Side-chain changes in a minibinder against dephospho-CoA kinase

The target is dephospho-CoA kinase from Chloroflexota.

Target sequence: MPADNPLTIGLVGVCGAGKSELARRLRRRGYRVRHIAQEHSFSPTMYRRRQPPDILIYLHATFPTTIQRKGFRWHEREYQEQLRRLEHARRHADLVIHTDELTPEEVEAAVLEFLESEQ

Starting binder sequence: SAEEELERLKYAFDIFIRVALEVLEEVDPYFPDFVFDYLRERGGGLPGFGRMYARVARPLGLEEDMEFESIARVARAILAEILKAYREAKAQ

Nothing here rests on a binding measurement; every structure and every outcome is a prediction.

1. The first round makes the change E25M in the starting binder, our initial template, and predicted affinity decreases. In the template, E25 on helix 1 lies against target R34 and forms a salt bridge with it. Methionine offers a long side chain but no charge, so losing that pairing is a likely cause. The variant cannot be placed on the target with confidence, which leaves its own contacts unknown.

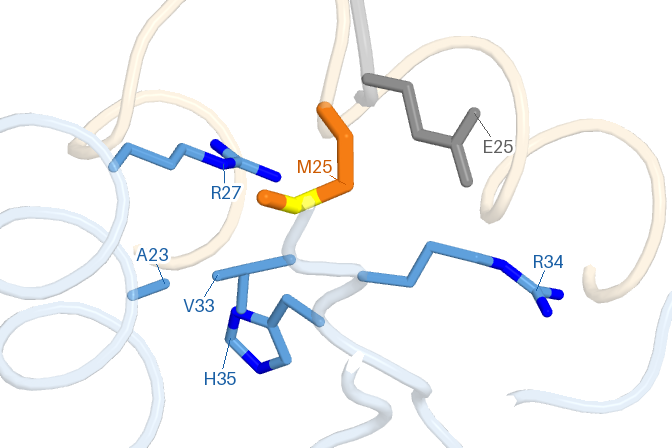
E25M laid onto the template's pose near target A23, R27, R34 and H35, with the old side chain gray, the new one orange and target residues blue. Dashes in these pictures mark polar contacts in a single prediction; a bond that most other predictions lack is treated as absent in the text.

2. F36L is predicted to impair binding. Binder F36 projects from helix 2 and rests against target A37 and H40. No reliable complex emerges for the variant, but since leucine is also hydrophobic, we can infer that the size or flat shape of the ring matters here.

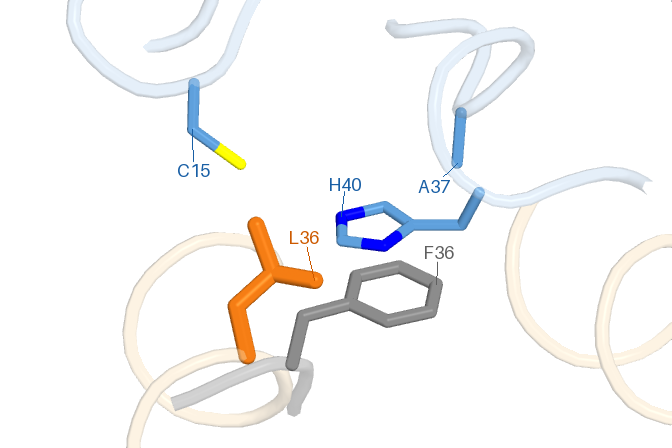
F36L overlaid on the template's pose, with target C15, A37 and H40.

3. With D37G, predicted affinity decreases. Binder D37, on helix 2, forms a salt bridge with target K70. Glycine removes the charge and also tends to destabilize a helix by freeing its backbone. Either effect could be responsible, and the variant's binding mode is too uncertain to tell them apart.

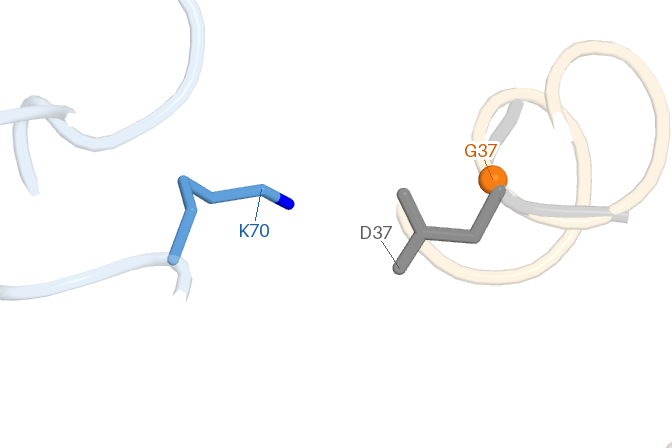
D37G and target K70, drawn in the template's pose.

4. The pair K10M/D28E is inferior by the score. In the template, K10 on helix 1 lies against target F42, while the loop residue D28 only grazes target R27. Methionine roughly mimics the nonpolar stem of lysine, and glutamate keeps the charge of aspartate, yet the variant has no dependable placement. We cannot assign the loss to either change alone.

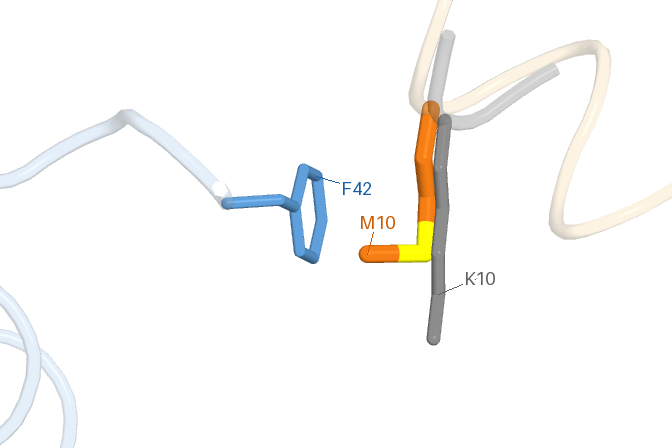
K10M beside target F42, superimposed on the template's pose.

5. Y30K is predicted to impair binding. At the start of helix 2, binder Y30 contacts target S20 and R24 and hydrogen bonds to target E21 and R24. Lysine might pair with that glutamate, but it gives up the ring and brings a positive charge near the arginine. This reasoning rests on the template, as the variant's complex is uncertain.

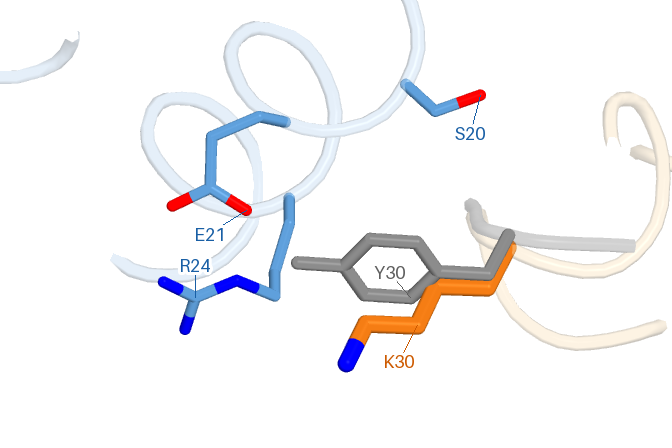
Y30K in the template's pose, with target S20, E21 and R24.

6. At the same position, Y30A decreases predicted affinity. Alanine has neither the reach nor the hydroxyl for the tyrosine's contacts, and again no trustworthy arrangement is found. Since a small neutral residue and a long charged one both fall short, the simplest inference is that the tyrosine itself contributes.

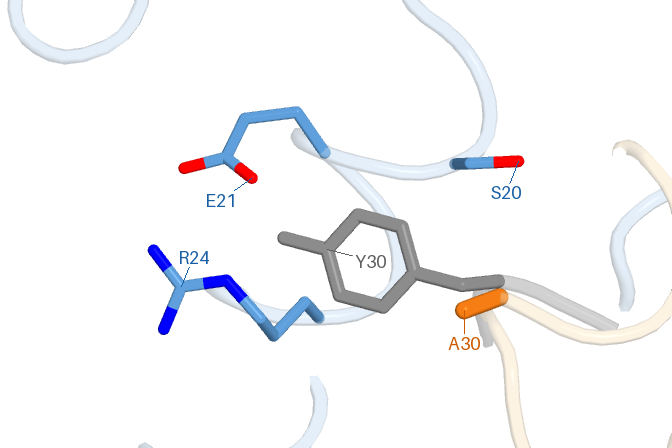
Y30A laid onto the template's pose beside target S20, E21 and R24.

7. The K10E variant is inferior by the score. Its position on the target is unresolved, but the change reverses the charge next to target F42. An aromatic ring generally suits the long stem and positive tip of lysine better than a carboxylate. Round 4 is compatible with a preference for lysine, though it includes a second change.

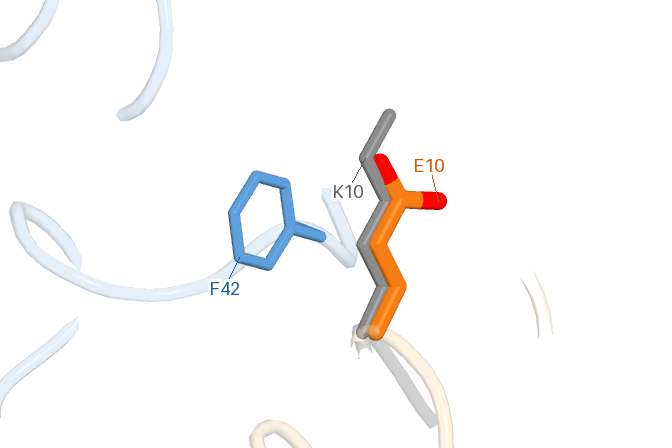
K10E and target F42, shown in the template's pose.

8. Predicted affinity decreases with F36S. Serine is small and polar, and is unlikely to cover target A37 and H40 as phenylalanine does. The variant yields no convincing complex, but together with round 2 it suggests that this patch favors a large ring.

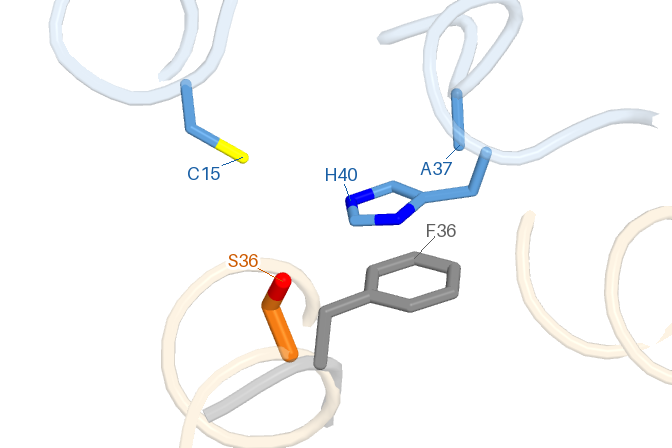
F36S superimposed on the template's pose, with target C15, A37 and H40.

9. D14T/L24Y is predicted to impair binding. Binder D14, on helix 1, hydrogen bonds to target S41 and to the backbone of F42 and S43, whereas binder L24 only brushes target R27 and H35. Threonine may be unable to reproduce that network, and tyrosine may be too bulky for its site. With two changes and an uncertain placement, both explanations stay open.

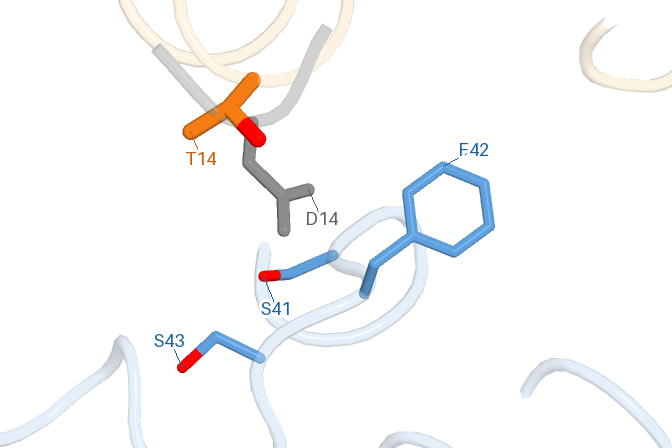
D14T with target S41, F42 and S43.

10. E26R is inferior by the score, so the starting binder is still the template. Binder E26, on helix 1, has no persistent contact with the target, and the variant cannot be positioned reliably. Contacts do not explain this result, although a more positive binder may be less suited to a site rich in arginine.

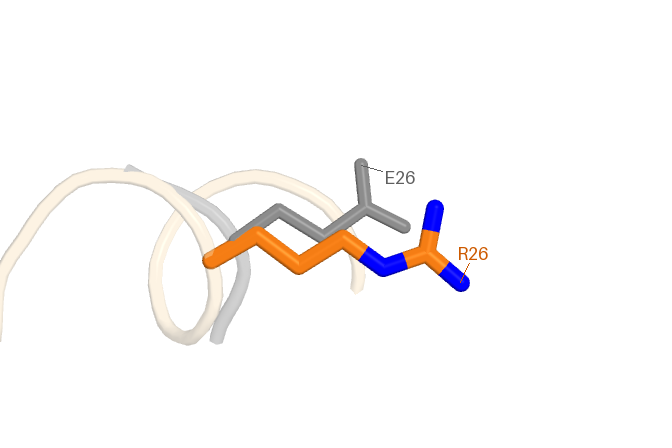
E26R in the template's pose, with no target residue near enough to draw.

11. With R18L/G45D, predicted affinity increases greatly. Binder R18, on helix 1, holds a positive charge close to target R49 and R50; leucine removes that charge and settles against target M46 and R50. On helix 3, G45 has no steady partner, while D45 touches target H40 and hydrogen bonds to it. Elsewhere, binder D14 gains contact with target M46, binder Y30 loses its hydrogen bond to target R24, and binder R40 leaves target F72. Relief of repulsion is a plausible source of the gain, but this round does not separate the changes. Both enter the template.

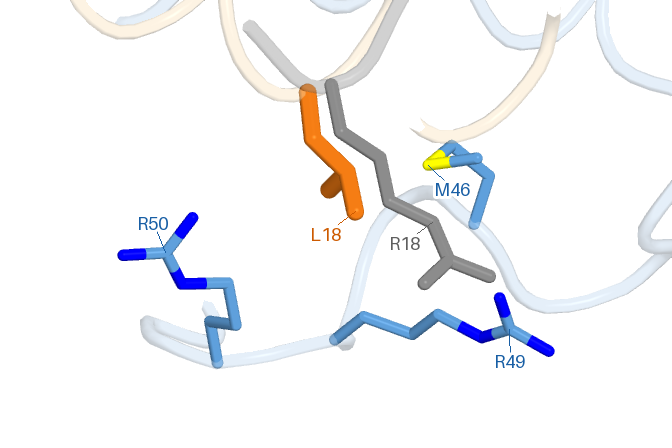
R18L with target M46, R49 and R50.

12. L21E is predicted to improve binding and is carried forward. On helix 1, L21 contacts target I36; the glutamate instead lies along target R34 and forms a salt bridge with it. Binder L18 also gains contact with target R49, and the salt bridge to target K70 passes from binder D33 to D37. Beside these arginines, a complementary charge appears to be worth more than a hydrophobic contact.

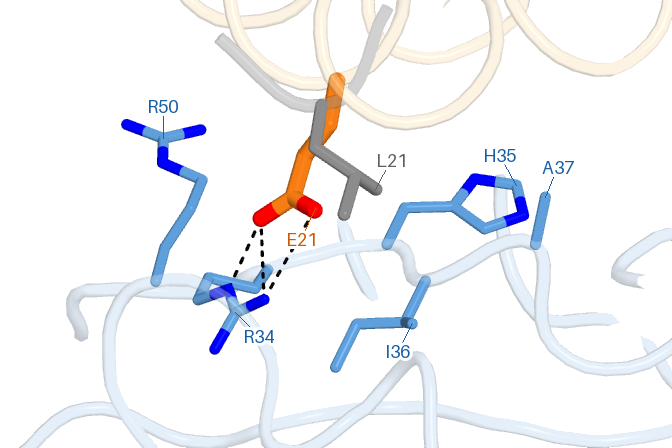
L21E with target R34, H35, I36, A37 and R50.

13. F68E leaves predicted affinity about the same, and the template keeps F68. This helix 4 residue has no regular contact with the target, and glutamate only just reaches target R49. An opposite charge at the fringe of the interface seems to add little when no firm pair forms.

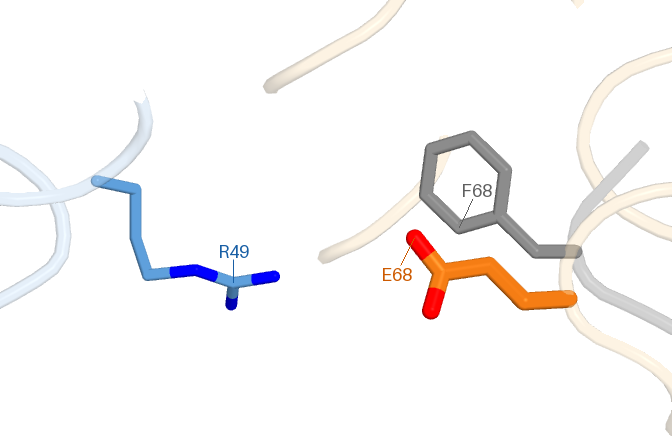
F68E with target R49.

14. D14T/I17T is predicted to impair binding severely. Binder D14 loses its hydrogen bonds to target S41 and the backbone of F42 and S43, which T14 merely skims. One helical turn away, I17 fits against target H40, S41 and M46, whereas T17 makes only glancing contact with H40 and M46. Binder L18 also loses target R49. Threonine apparently cannot stand in for the carboxylate, the larger hydrophobic group, or both. D14T is shared with round 9 but is never tested alone.

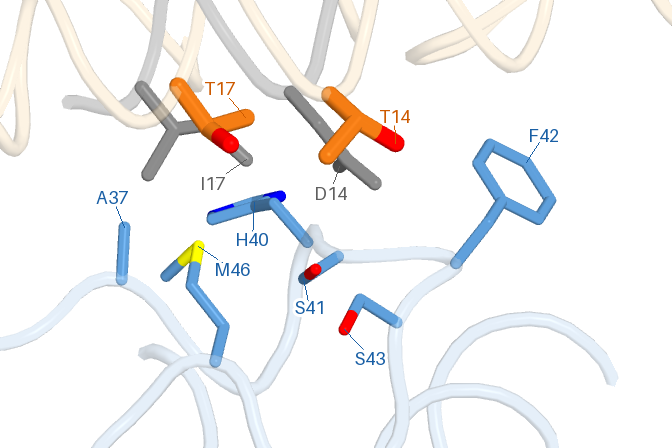
D14T/I17T with target A37, H40, S41, F42, S43 and M46.

15. L24A is far superior by the score and joins the template. Binder L24, on helix 1, makes only marginal contact with target H35, and alanine has no lasting contact at all. The new interaction appears nearby, where binder E21 now rests against H35. Removing bulk may let the helix seat more comfortably, which would also fit the loss with the tyrosine-containing pair in round 9. Even so, the contacts only partly explain so large a gain.

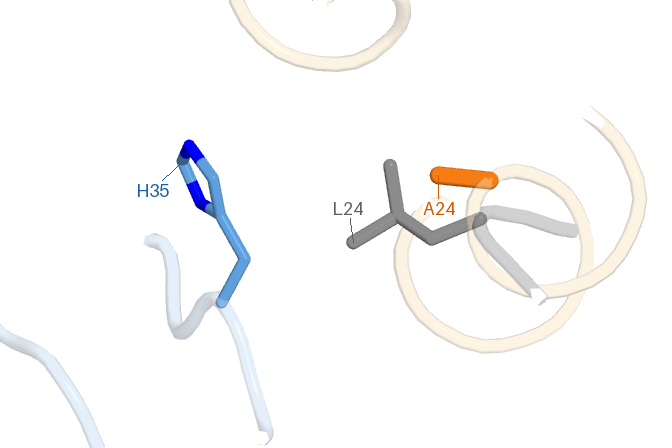
L24A with target H35.

16. D45V is predicted to have little effect on binding, and D45 stays. The aspartate contacts and hydrogen bonds to target H40, which valine hardly reaches, so that bond appears dispensable. This hints that R18L supplies much of the gain in round 11, although aspartate and valine could both have an advantage over the original glycine.

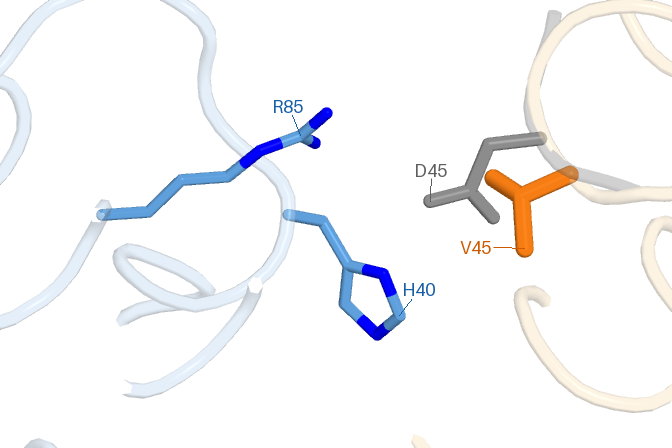
D45V with target H40 and R85.

17. By the score, R40W is about level with the template, and it is not kept. Binder R40, on helix 2, touches target F72, hydrogen bonds to the backbone of R73 and forms a salt bridge with E78. Tryptophan instead lies against target W74 and E78. The new packing may offset the lost polar contacts, or the position may simply contribute little.

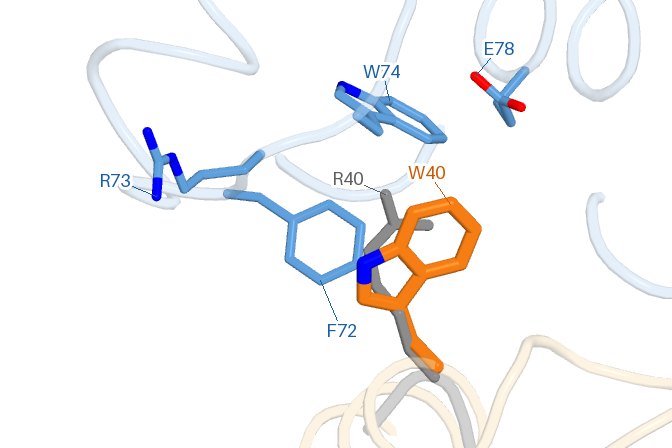
R40W with target F72, R73, W74 and E78.

18. Predicted affinity decreases with F36Q. Glutamine stays against target H40 and adds a hydrogen bond to it, but the contact with target A37 disappears, as does that between binder R40 and target F72. Leucine, serine and glutamine all fall short at position 36, suggesting that neither an aliphatic group nor a hydrogen bond replaces the broad aromatic surface.

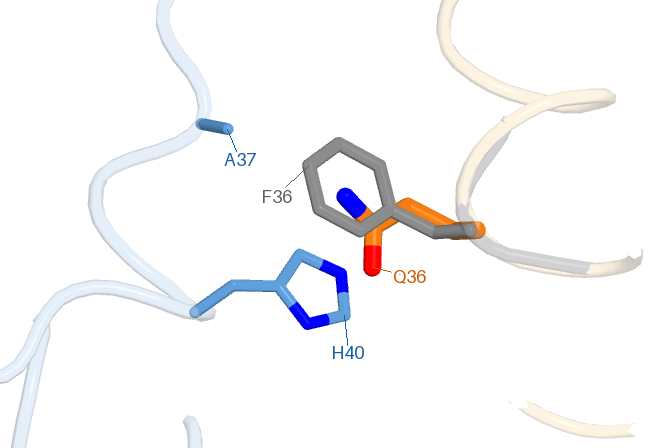
F36Q with target A37 and H40.

19. With R40N, predicted affinity is essentially unchanged, and the template stands. Asparagine keeps none of the arginine's contacts with target F72, R73 and E78, and the salt bridge from binder D37 to target K70 also goes. This favors the second reading of round 17: position 40 contributes little despite its contacts. It also suggests that the cost of D37G may owe something to glycine in a helix, although the templates differ.

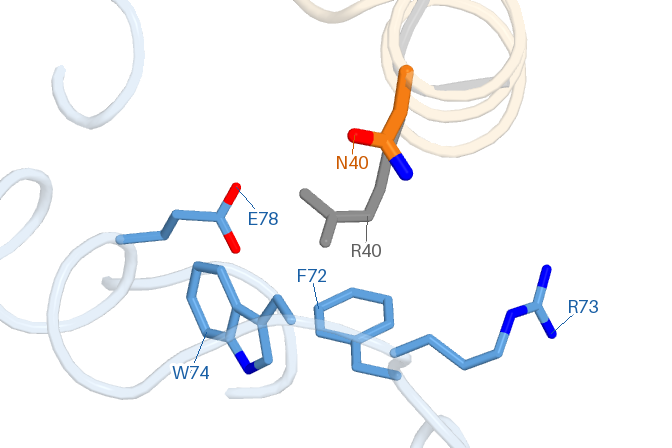
R40N with target F72, R73, W74 and E78.

The best design overall is the template from round 15. It carries R18L/L21E/L24A/G45D, its predicted affinity is far higher than that of the start, and its interface is modelled with confidence.

Final binder sequence: SAEEELERLKYAFDIFILVAEEVAEEVDPYFPDFVFDYLRERGGDLPGFGRMYARVARPLGLEEDMEFESIARVARAILAEILKAYREAKAQ

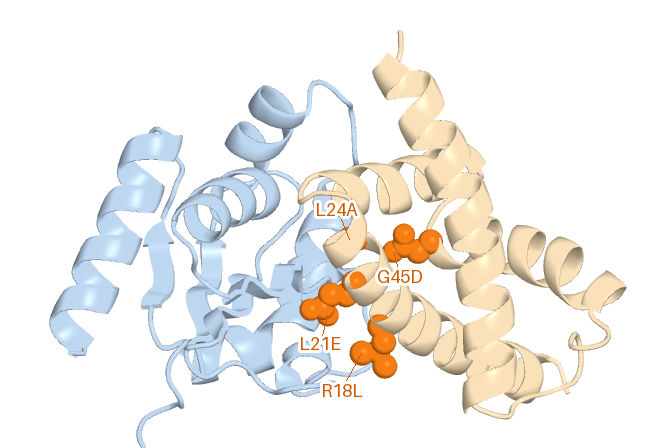
The whole final complex, with the target pale blue, the binder pale orange and the side chains that differ from the start as orange spheres.

What does this target want from a binder? The predictions favor close coverage of the target loop at H40, S41, F42 and S43, together with nearby A37 and M46. On the binder, that means an aromatic ring at 36 and lysine at 10. It also means a hydrogen-bonding aspartate at 14 and a hydrophobic isoleucine at 17, although the evidence for those two comes from combined changes. Tyrosine at 30 is favored against target S20 and E21, and aspartate is preferred to glycine at 37.

Facing target R34, R49 and R50, the predictions favor nonpolar and acidic side chains on helix 1. In the final model, binder L18 rests on target M46, R49 and R50, binder E21 forms salt bridges with both R34 and R50, and binder E22 and E25 also pair with R50. Position 24 does best with a small residue, alanine. Binder positions 40, 45 and 68 tolerate the replacements tried against their templates.

The predictions argue against positive charge at binder position 26 and probably at 18, bulk at 24, loss of the charge at 25, threonines at 14 and 17 together, and removal of the rings at 30 and 36.